Designing an antibody against curlin

A phenylalanine in a loop, beside strands bearing aromatic, acidic and amide side chains, is the most distinctive residue of this site on curlin from Microbulbifer sp. A4B17. The binder is an antibody Fv. Every structure and binding outcome here comes from computation, not experiment.

Target sequence: MMKNIAPLSAGTALAIISHGAIADSNTATVYQEGISNTATAVQSDPTATNNTIDQTQIGDNNTSYAEQSANSDGGTIIHIQTGDMNNAESYQDNSVGAYIEINQGDNNQYVFTNQSFIDGSSMSITQDGDGQTAIANQVGTANIGNIFQ

Starting antibody: VH: EVQLQESGPSLVKPSQTLSLTCSVTGDSITSSYQSWIRKFPGNKLEYMGYISYKGDTYYHPSLKSRISITRDTSKNQHYLQLSSVTTEDTATYYCANNEDEYWGEGTLVTVSA VL: DIVLTQSPATLSVTPGDSVSLSCRASQSVRKKLHWYQQKSHESPRLLIKYAFLLESGIPSRFSGSGSGTDFTLSINSVETEDFGMYFCQQQRNYPPTFGGGTKLEIK

Here is the predicted structure of the unmutated complex.
């Protein structure tokens, strides 16, 4: 089952719903409120199935990039940006049930995450200070990573 | 410490099947993916394929008709087979794991009559 | 396949010099670009993941930068153990591909 609804707000932004093979059941949802926010969701690899991307940008000049590529099945990427000039990048590949949740509540923050060859691993990153950087890479099964800043 | 070691014949005749073994110590092959990469004369590197922690395989499209990657989890080994070799398959063969973070020492395989 | 073009092919320097090695991708790989060192008779050694993340045990004189199509590996104050081959690799799109390498040699 495919969901093609991508809400657009008053800001200048792009919401990209990548298409996949029939019966891929990927879902991408983007909500943007404010000025000059950019959100990109990529689920275009034919082997990516049953994945979810949910991007929320409330504020100005935020950038959100989420990609679920080759052999990603049942993955979840959630980006919540409620400030200004925040940048979140998240990648999942060759993974089953991989989970990433990013919360950026202040300004000028950066997160880079990658999950590769995951079975049931999760990652949660919360940034509530200005100018913070978080970098996380997970490979393997049943790992749990949390970063609070 | 994770260590990988390639083994197999150093000389193979054209049209035969090249068979190599990668023995892994210090980690289980079921907790990461395992890949094969070869380096041709002239320093060109080619990613050949992988076997995932679940046993699923990926093969480079140019090799797909000739390549097989398998494993034996009880021996903590994985294997490369490349059929119908020609002199163009002469290369140093490496096994690697974890996004190609750990590499074996490499084994030179020469294909000649 | 994504083609990676490394330049220069050979770089001759004196220990103590600072150098930069270039890798250009035929299409964007964003930050999924890795750097390897290979010395004579050794296997490749991962230096940098994801364009900028220095691997554990790699000296801080090594650094990486770039995103998209243009990437740089920098070595500040080259030491004698740094001479050898350097390769970039992309893992954004399958098959992963490698650059042709840059040879760093003593002048």
């Amino acid at each position: 089952m495919m969901k093609n609804i991508a809400p657009l707000s008053a800001g200048t932004a792009l919401a990209i719903i990548s298409h996949g093979a029939i019966a891929d059941s990927n879902t991408a949802t983007v909500y943007q409120e404010g000025i000059s926010n950019t959100a990109t969701a990529v689920q275009s690899d034919p082997t990516a199935t049953n994945n979810t991307i949910d991007q929320t940008q409330i504020g100005d000049n935020n950038t959100s990039y989420a990609e679920q590529s080759a052999n990603s099945d049942g993955g979840t990427i959630i980006h919540i940006q409620t400030g200004d000039m925040n940048n979140a990048e998240s990648y999942q590949d060759n993974s089953v049930g991989a989970y990433i949740e990013i919360n950026q509540g202040d300004n000028n923050q950066y997160v880079f995450t990658n999950q590769s060859f995951i079975d049931g691993s999760s990652m949660s990153i919360t940034q509530d200070g200005d100018g913070q950087t978080a970098i996380a890479n997970q490979v393997g099964t049943a790992n749990i990573g949390n970063i609070f800043q | 410490e994770v260590q990988l070691q390639e083994s197999g014949p150093s000389l193979v005749k054209p049209s035969q099947t090249l068979s190599l073994t990668c023995s892994v110590t210090g980690d289980s092959i079921t907790s990461s993916y395992q890949s094969w990469i070869r380096k041709f004369p002239g320093n060109k590197l080619e990613y050949m394929g992988y076997i995932s922690y679940k046993g699923d395989t990926y093969y480079h499209p140019s090799l797909k008709s000739r390549i097989s990657i398998t494993r034996d989890t009880s021996k903590n080994q994985h294997y490369l087979q490349l059929s119908s070799v020609t002199t163009e398959d002469t290369a140093t063969y490496y096994c690697a794991n974890n996004e190609d973070e750990y590499w074996g020492e490499g084994t030179l395989v020469t294909v000649s009559a | 396949d994504i083609v990676l073009t490394q330049s220069p092919a050979t770089l001759s320097v004196t220990p103590g010099d600072s150098v930069s090695l270039s890798c250009r991708a035929s299409q964007s790989v964003r930050k999924k670009l890795h750097w390897y060192q290979q010395k004579s008779h050794e296997s490749p050694r991962l230096l940098i993941k994801y364009a900028f993340l220095l691997e554990s045990g790699i000296p801080s004189r090594f650094s990486g930068s770039g995103s998209g199509t243009d990437f740089t590996l920098s070595i500040n104050s080259v030491e004698t153990e740094d001479f050898g081959m350097y390769f970039c690799q992309q893992q954004r799109n399958y098959p992963p591909t490698f650059g042709g390498g840059t040879k760093l040699e003593i002048k």

Numbering is sequential along each chain, without an antibody scheme. Antibody residues are marked heavy-chain or light-chain. Each design mutates the template, the best design so far, which is initially the starting antibody.

1. The starting antibody has no reliable pose, so its residues have no known partners. What do light-chain K31L and Y94P do? Prediction: The design ranks lower, and the template stays. The pose remains uncertain, leaving no contacts to explain the drop.

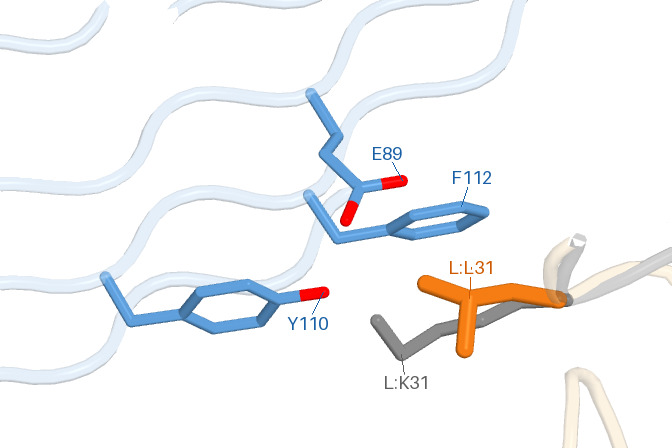
Light-chain K31L is shown with target E89, Y110 and F112, the old side chain in gray, the new in orange and the target residues in blue. In every panel, a dashed line is a polar contact in that particular model; the description keeps to bonds found in a majority of the models.

2. Light-chain Y50 likewise has no assignable contacts. What follows when Y50F removes its hydroxyl? Prediction: Predicted binding is improved, and this becomes the template. A pose emerges with the phenylalanine against target F112, N114 and N137. An aromatic ring plausibly suits this strand surface, although the contacts do not explain why losing the hydroxyl helps.

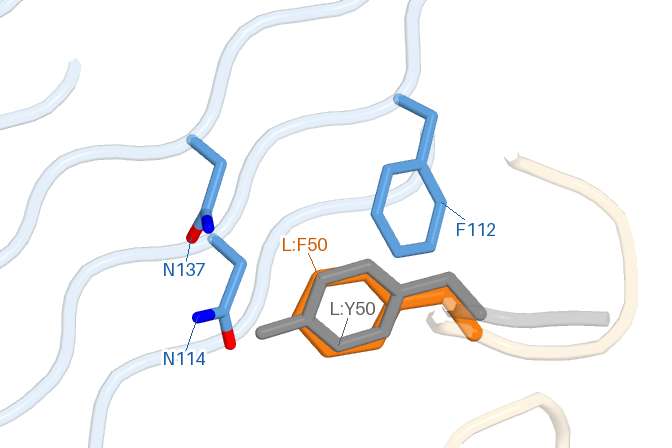
Light-chain Y50F is shown with target F112, N114 and N137.

3. Heavy-chain Y33 rests on target F117, while light-chain Y94 touches target A70 and hydrogen-bonds to N94. How do heavy-chain Y33R and light-chain Y94N fare? Prediction: Predicted affinity decreases sharply, and neither is kept. The antibody can no longer be placed reliably. Lost aromatic packing is a likely cause, but the mutations cannot be judged separately.

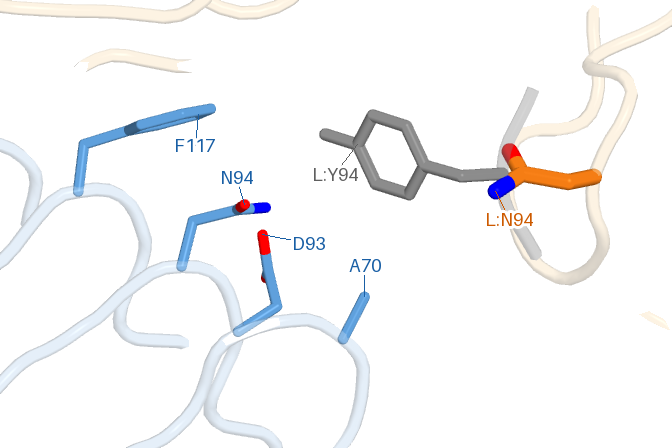
Light-chain Y94N is shown with target A70, D93, N94 and F117.

4. Heavy-chain D100 has no lasting target contact, and light-chain Y94 still meets target A70 and N94. What if both become leucine, through D100L and Y94L? Prediction: The design ranks higher and becomes the template. Light-chain L94 keeps the A70 contact without the hydrogen bond, and heavy-chain L100 finds no steady partner. Heavy-chain Y53 loses its bonds to the target backbone at I118 and D119, and light-chain L53 loosens from target I135. These contacts do not account for the gain.

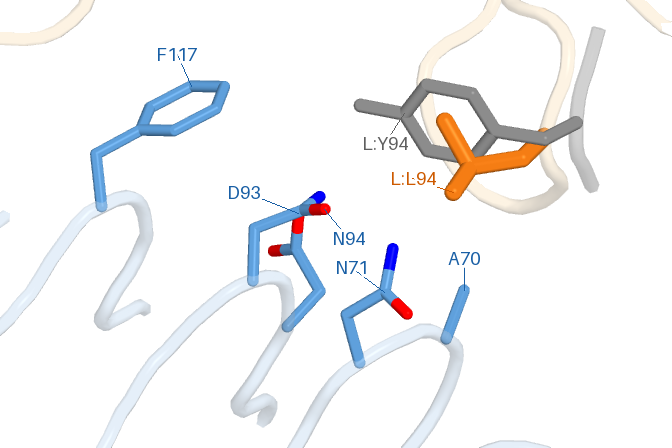
Light-chain Y94L is shown with target A70, N71 and N94.

5. Heavy-chain Y50 hydrogen-bonds to target N71 and N94 and touches F117. Light-chain F52 covers target I135, and light-chain R92 bonds to target Y65 and pairs with E67. What comes of heavy-chain Y50V with light-chain F52M and R92L? Prediction: The modelled interaction gets much weaker, so the template stands. No dependable pose remains. Nonpolar replacements cannot supply those hydrogen bonds or the salt bridge, which may explain the combined loss.

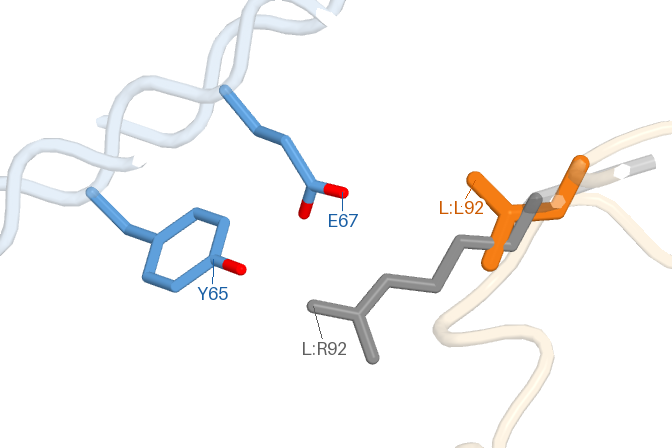
Light-chain R92L is shown with target Y65 and E67.

6. Light-chain R30 lies across target Y65 and Y91 and pairs with E89. Light-chain F50 covers target F112, N114 and N137, and heavy-chain Y50 bonds to target N71 and N94. What about heavy-chain Y50H with light-chain R30M and F50T? Prediction: Predicted binding is reduced, and all are dropped. The histidine only grazes its partners, the methionine keeps the tyrosines but lacks the salt bridge, and the threonine misses N137. Hydrogen bonds also disappear elsewhere, and extra packing by light-chain F52 and L53 apparently cannot compensate.

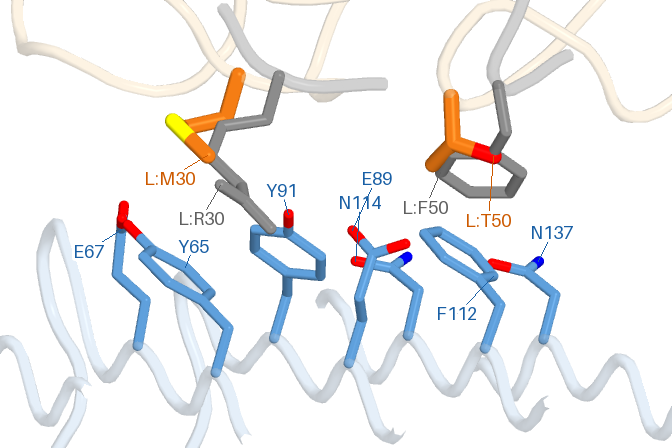
Light-chain R30M and F50T are shown with target Y65, E89, Y91, F112, N114 and N137.

7. Heavy-chain Y33 bonds to the backbone of target N94, and heavy-chain Y53 to target D119. Light-chain K31 pairs with target E89 and contacts Y110 and F112. Where do heavy-chain Y33F and Y53R with light-chain K31L rank? Prediction: They rank far lower, leaving the template in place. The pose becomes uncertain. Removing a bonding hydroxyl and a paired charge could both matter, though neither is tested alone.

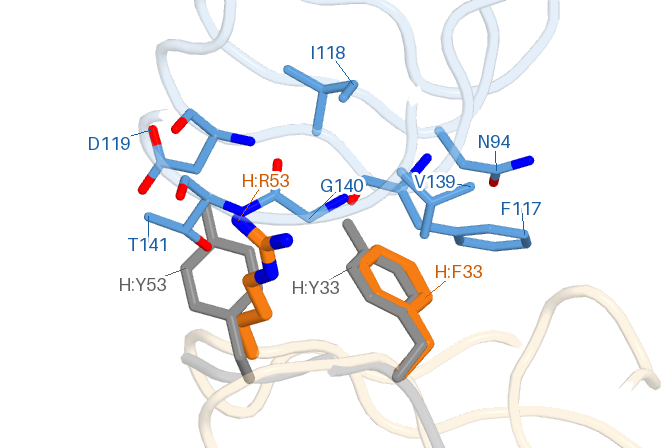
Heavy-chain Y53R and Y33F are laid onto the template's pose, with target N94, F117 and D119.

8. Heavy-chain N98, in CDR-H3, sits against target V139. What does N98R do by itself? Prediction: It is expected to reduce affinity greatly and is discarded. No trustworthy pose survives. A long, charged side chain probably fits poorly beside this nonpolar part of the target.

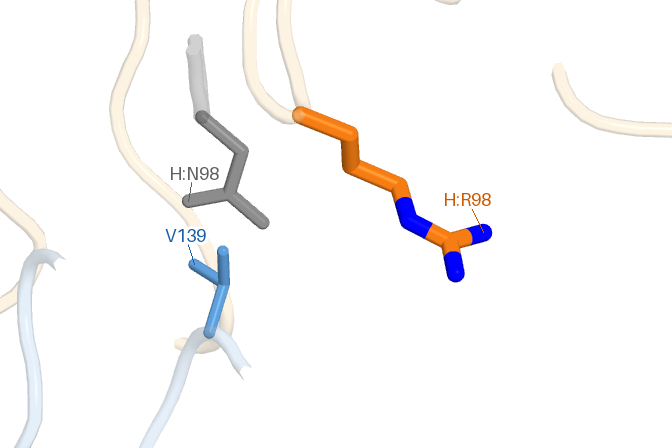
Heavy-chain N98R is shown with target V139.

9. Light-chain R30, in CDR-L1, leans on target Y65 and Y91, hydrogen-bonds to Y91 and forms a salt bridge with E89. What is the effect of R30A alone? Prediction: Predicted affinity decreases, so arginine stays. Alanine retains only the packing against Y91. Light-chain F52 and L53 gain packing, while heavy-chain E99 loses its bond to target N137. Arginine seems to offer both reach across the rings and a charge to match the acid.

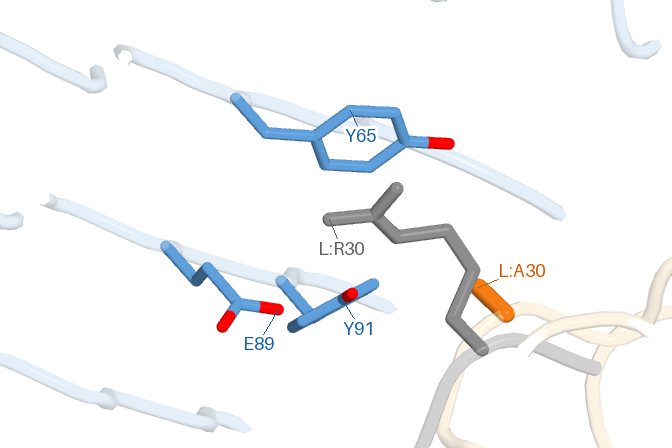
Light-chain R30A is shown with target Y65, E89 and Y91.

10. Light-chain K32 touches target Y91, pairs with D93 and bonds to N114. Heavy-chain Y53 meets target D119, and light-chain F52 meets target I135. How does the site respond to heavy-chain Y53W with light-chain K32R and F52I? Prediction: The modelled interaction gets far weaker, and the template is retained. There is no reliable pose to inspect. Each mutation preserves broad chemical character, so shape may matter at one or more of these positions.

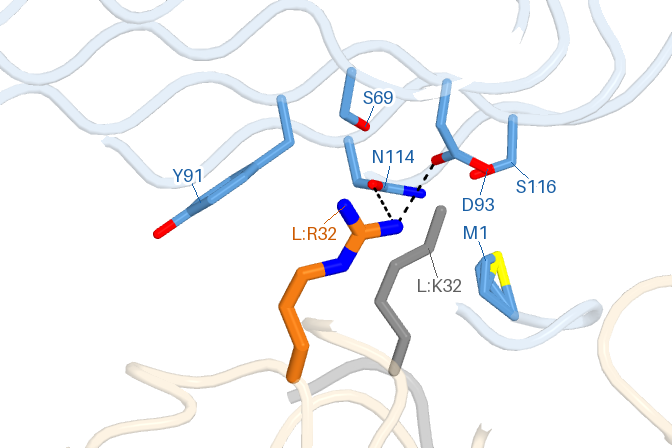
Light-chain K32R is shown with target Y91, D93, N114 and S116.

11. Heavy-chain Y53 both touches and hydrogen-bonds to target D119, while light-chain L53 only brushes target I135. What happens with heavy-chain Y53T and light-chain L53M? Prediction: Predicted affinity increases, and both enter the template. Threonine keeps the bond to D119, and methionine settles against I135. Light-chain Q91 gains a bond to target S116 as light-chain K31 loses its bond to target Y110. The compact hydroxyl side chain, the flexible nonpolar one, or both may fit better.

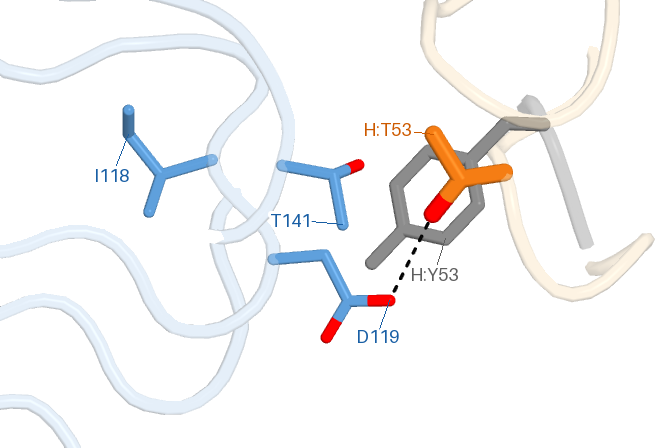
Heavy-chain Y53T is shown with target I118, D119 and T141.

12. In CDR-L3, light-chain R92 bonds to target Y65 and pairs with E67, and light-chain L94 touches target A70. What do R92K and L94M bring? Prediction: Predicted binding is essentially unchanged, and the template stays. Lysine holds the salt bridge but loses the Y65 bond, while methionine reaches target N94 as well as A70. Positive charge may be the main need at position 92, or the changes may offset each other.

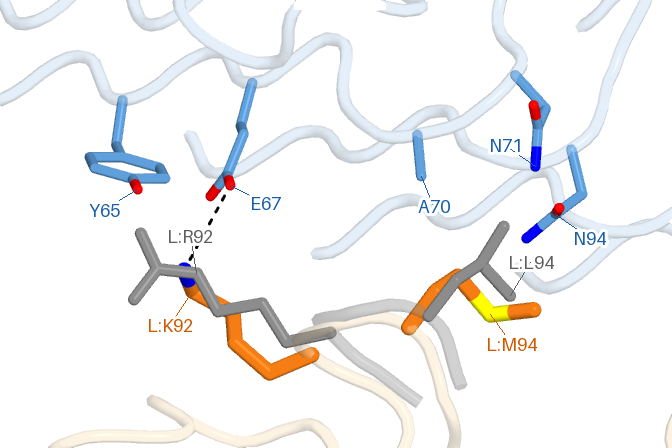
Light-chain R92K and L94M are shown with target Y65, E67, A70 and N94.

13. Heavy-chain S31 skims target G140 and T141, and heavy-chain K54 pairs with target D119. Heavy-chain E99 lies against target F117 and V139 and bonds to N137. How do S31D, K54R and E99D compare? Prediction: Together they are expected to enhance affinity, and they are carried forward. D31 makes a backbone hydrogen bond with target T141, R54 adds target V96 while keeping its salt bridge, and D99 keeps its packing without the N137 bond. Light-chain M53 also reaches N137. The added contacts plausibly outweigh the loss, though no single mutation can be credited.

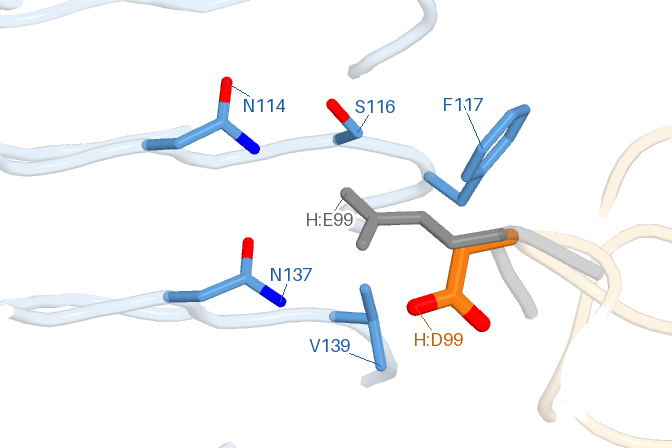
Heavy-chain E99D is shown with target F117, N137 and V139.

14. Heavy-chain N98 now rests on target F117, and light-chain P96 has no consistent partner. What results from heavy-chain N98G with light-chain P96F? Prediction: The modelled interaction gets stronger, making this the template. Glycine scarcely touches F117, while the new phenylalanine packs against it. Heavy-chain Y50 leaves F117, and light-chain M53 leaves target N137. Glycine may make room for contact between the rings, which would fit the poor showing of bulky arginine at that position.

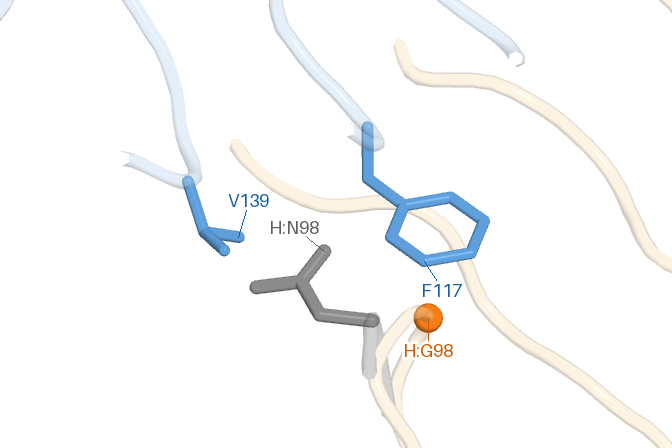
Heavy-chain N98G is shown with target F117 and V139.

15. Light-chain F50 covers target F112, N114 and N137, and light-chain M53 touches target I135. What if F50Y and M53L restore the starting residues? Prediction: The design ranks about the same and is not adopted. Both keep their packing, and tyrosine adds a bond to N114. Heavy-chain Y50 regains target F117, and light-chain F52 picks up F112. The hydroxyl appears tolerable here, so the benefit of removing it in design 2 probably depends on context.

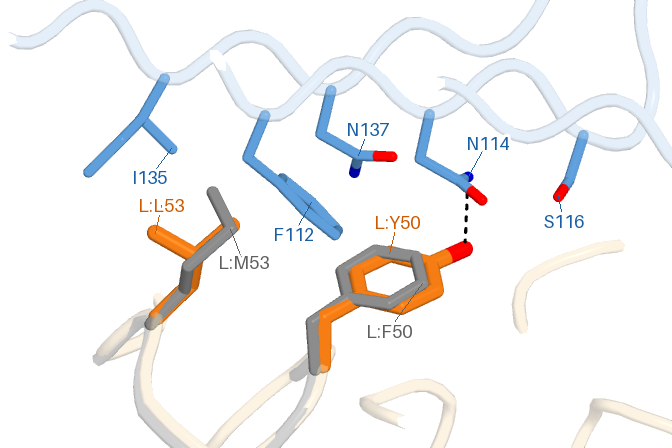
Light-chain F50Y and M53L are shown with target F112, N114, I135 and N137.

16. Heavy-chain Y33 lies against target N94 and F117 and bonds to the N94 backbone, while light-chain L94 touches target A70. Where do heavy-chain Y33V and light-chain L94W lead? Prediction: Predicted binding is greatly reduced, and the template holds. Valine keeps F117 but loses N94, and tryptophan only skims A70 and N71. Heavy-chain D31 and T53 also lose contacts, while heavy-chain Y50 and Y58 gain some. The missing backbone bond, excess bulk beside A70, or both may be responsible.

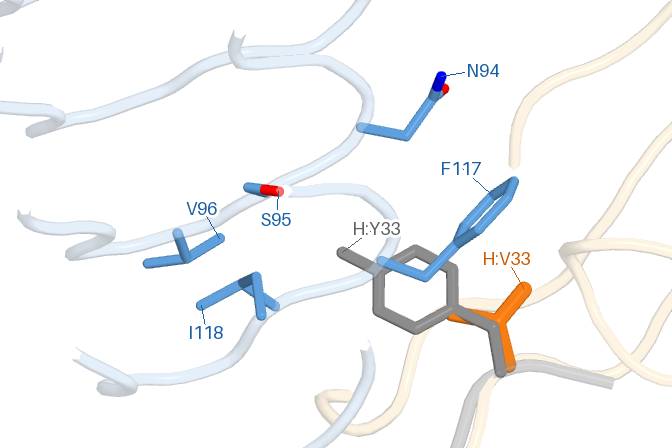
Heavy-chain Y33V is shown with target N94, V96 and F117.

Design 14 is the best overall, ranking far higher than the start, with a confidently predicted interface. It carries heavy-chain S31D, Y53T, K54R, N98G, E99D and D100L, and light-chain Y50F, L53M, Y94L and P96F.

Final antibody: VH: EVQLQESGPSLVKPSQTLSLTCSVTGDSITDSYQSWIRKFPGNKLEYMGYISTRGDTYYHPSLKSRISITRDTSKNQHYLQLSSVTTEDTATYYCANGDLEYWGEGTLVTVSA VL: DIVLTQSPATLSVTPGDSVSLSCRASQSVRKKLHWYQQKSHESPRLLIKFAFMLESGIPSRFSGSGSGTDFTLSINSVETEDFGMYFCQQQRNLPFTFGGGTKLEIK

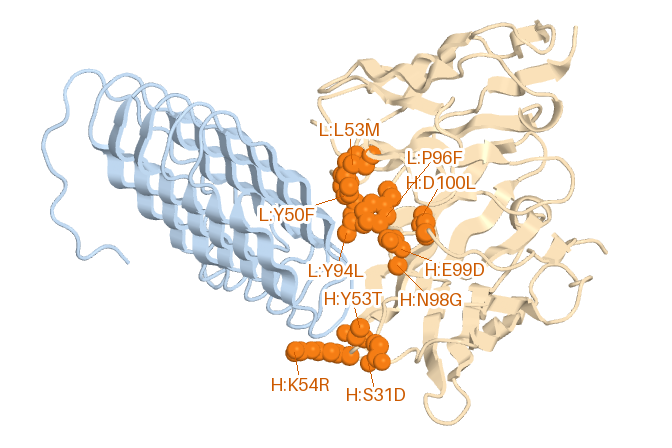
The final complex shows the target in pale blue and the antibody in pale orange, with side chains that differ from the start as orange spheres.

What, then, does this target want? Along its strands, the predictions favor positive charges facing acids: light-chain R30 and K31 at target E89, light-chain K32 at target D93, and arginine or lysine at light-chain 92 for target E67. Of these, only R30 is tested alone. Beside them, the predictions favor an aromatic ring at light-chain 50 over target F112, and nonpolar side chains at light-chain 52 and 53 over target I135.

In the loops, the favored arrangement surrounds target F117 with heavy-chain Y33 and D99 and light-chain Q91 and F96, with glycine at heavy-chain 98. Heavy-chain tyrosines 33 and 50 hydrogen-bond to target N94, and heavy-chain D31 to target T141. A small hydroxyl side chain at heavy-chain 53 and a positive charge at 54 suit target D119, while leucine or methionine at light-chain 94 suits target A70.

The predictions argue most directly against arginine at heavy-chain 98 and against trimming light-chain R30. More tentatively, because the mutations come in groups, they discourage replacing heavy-chain Y33 or Y50, changing light-chain K32, or trading the light-chain positive charges for nonpolar side chains.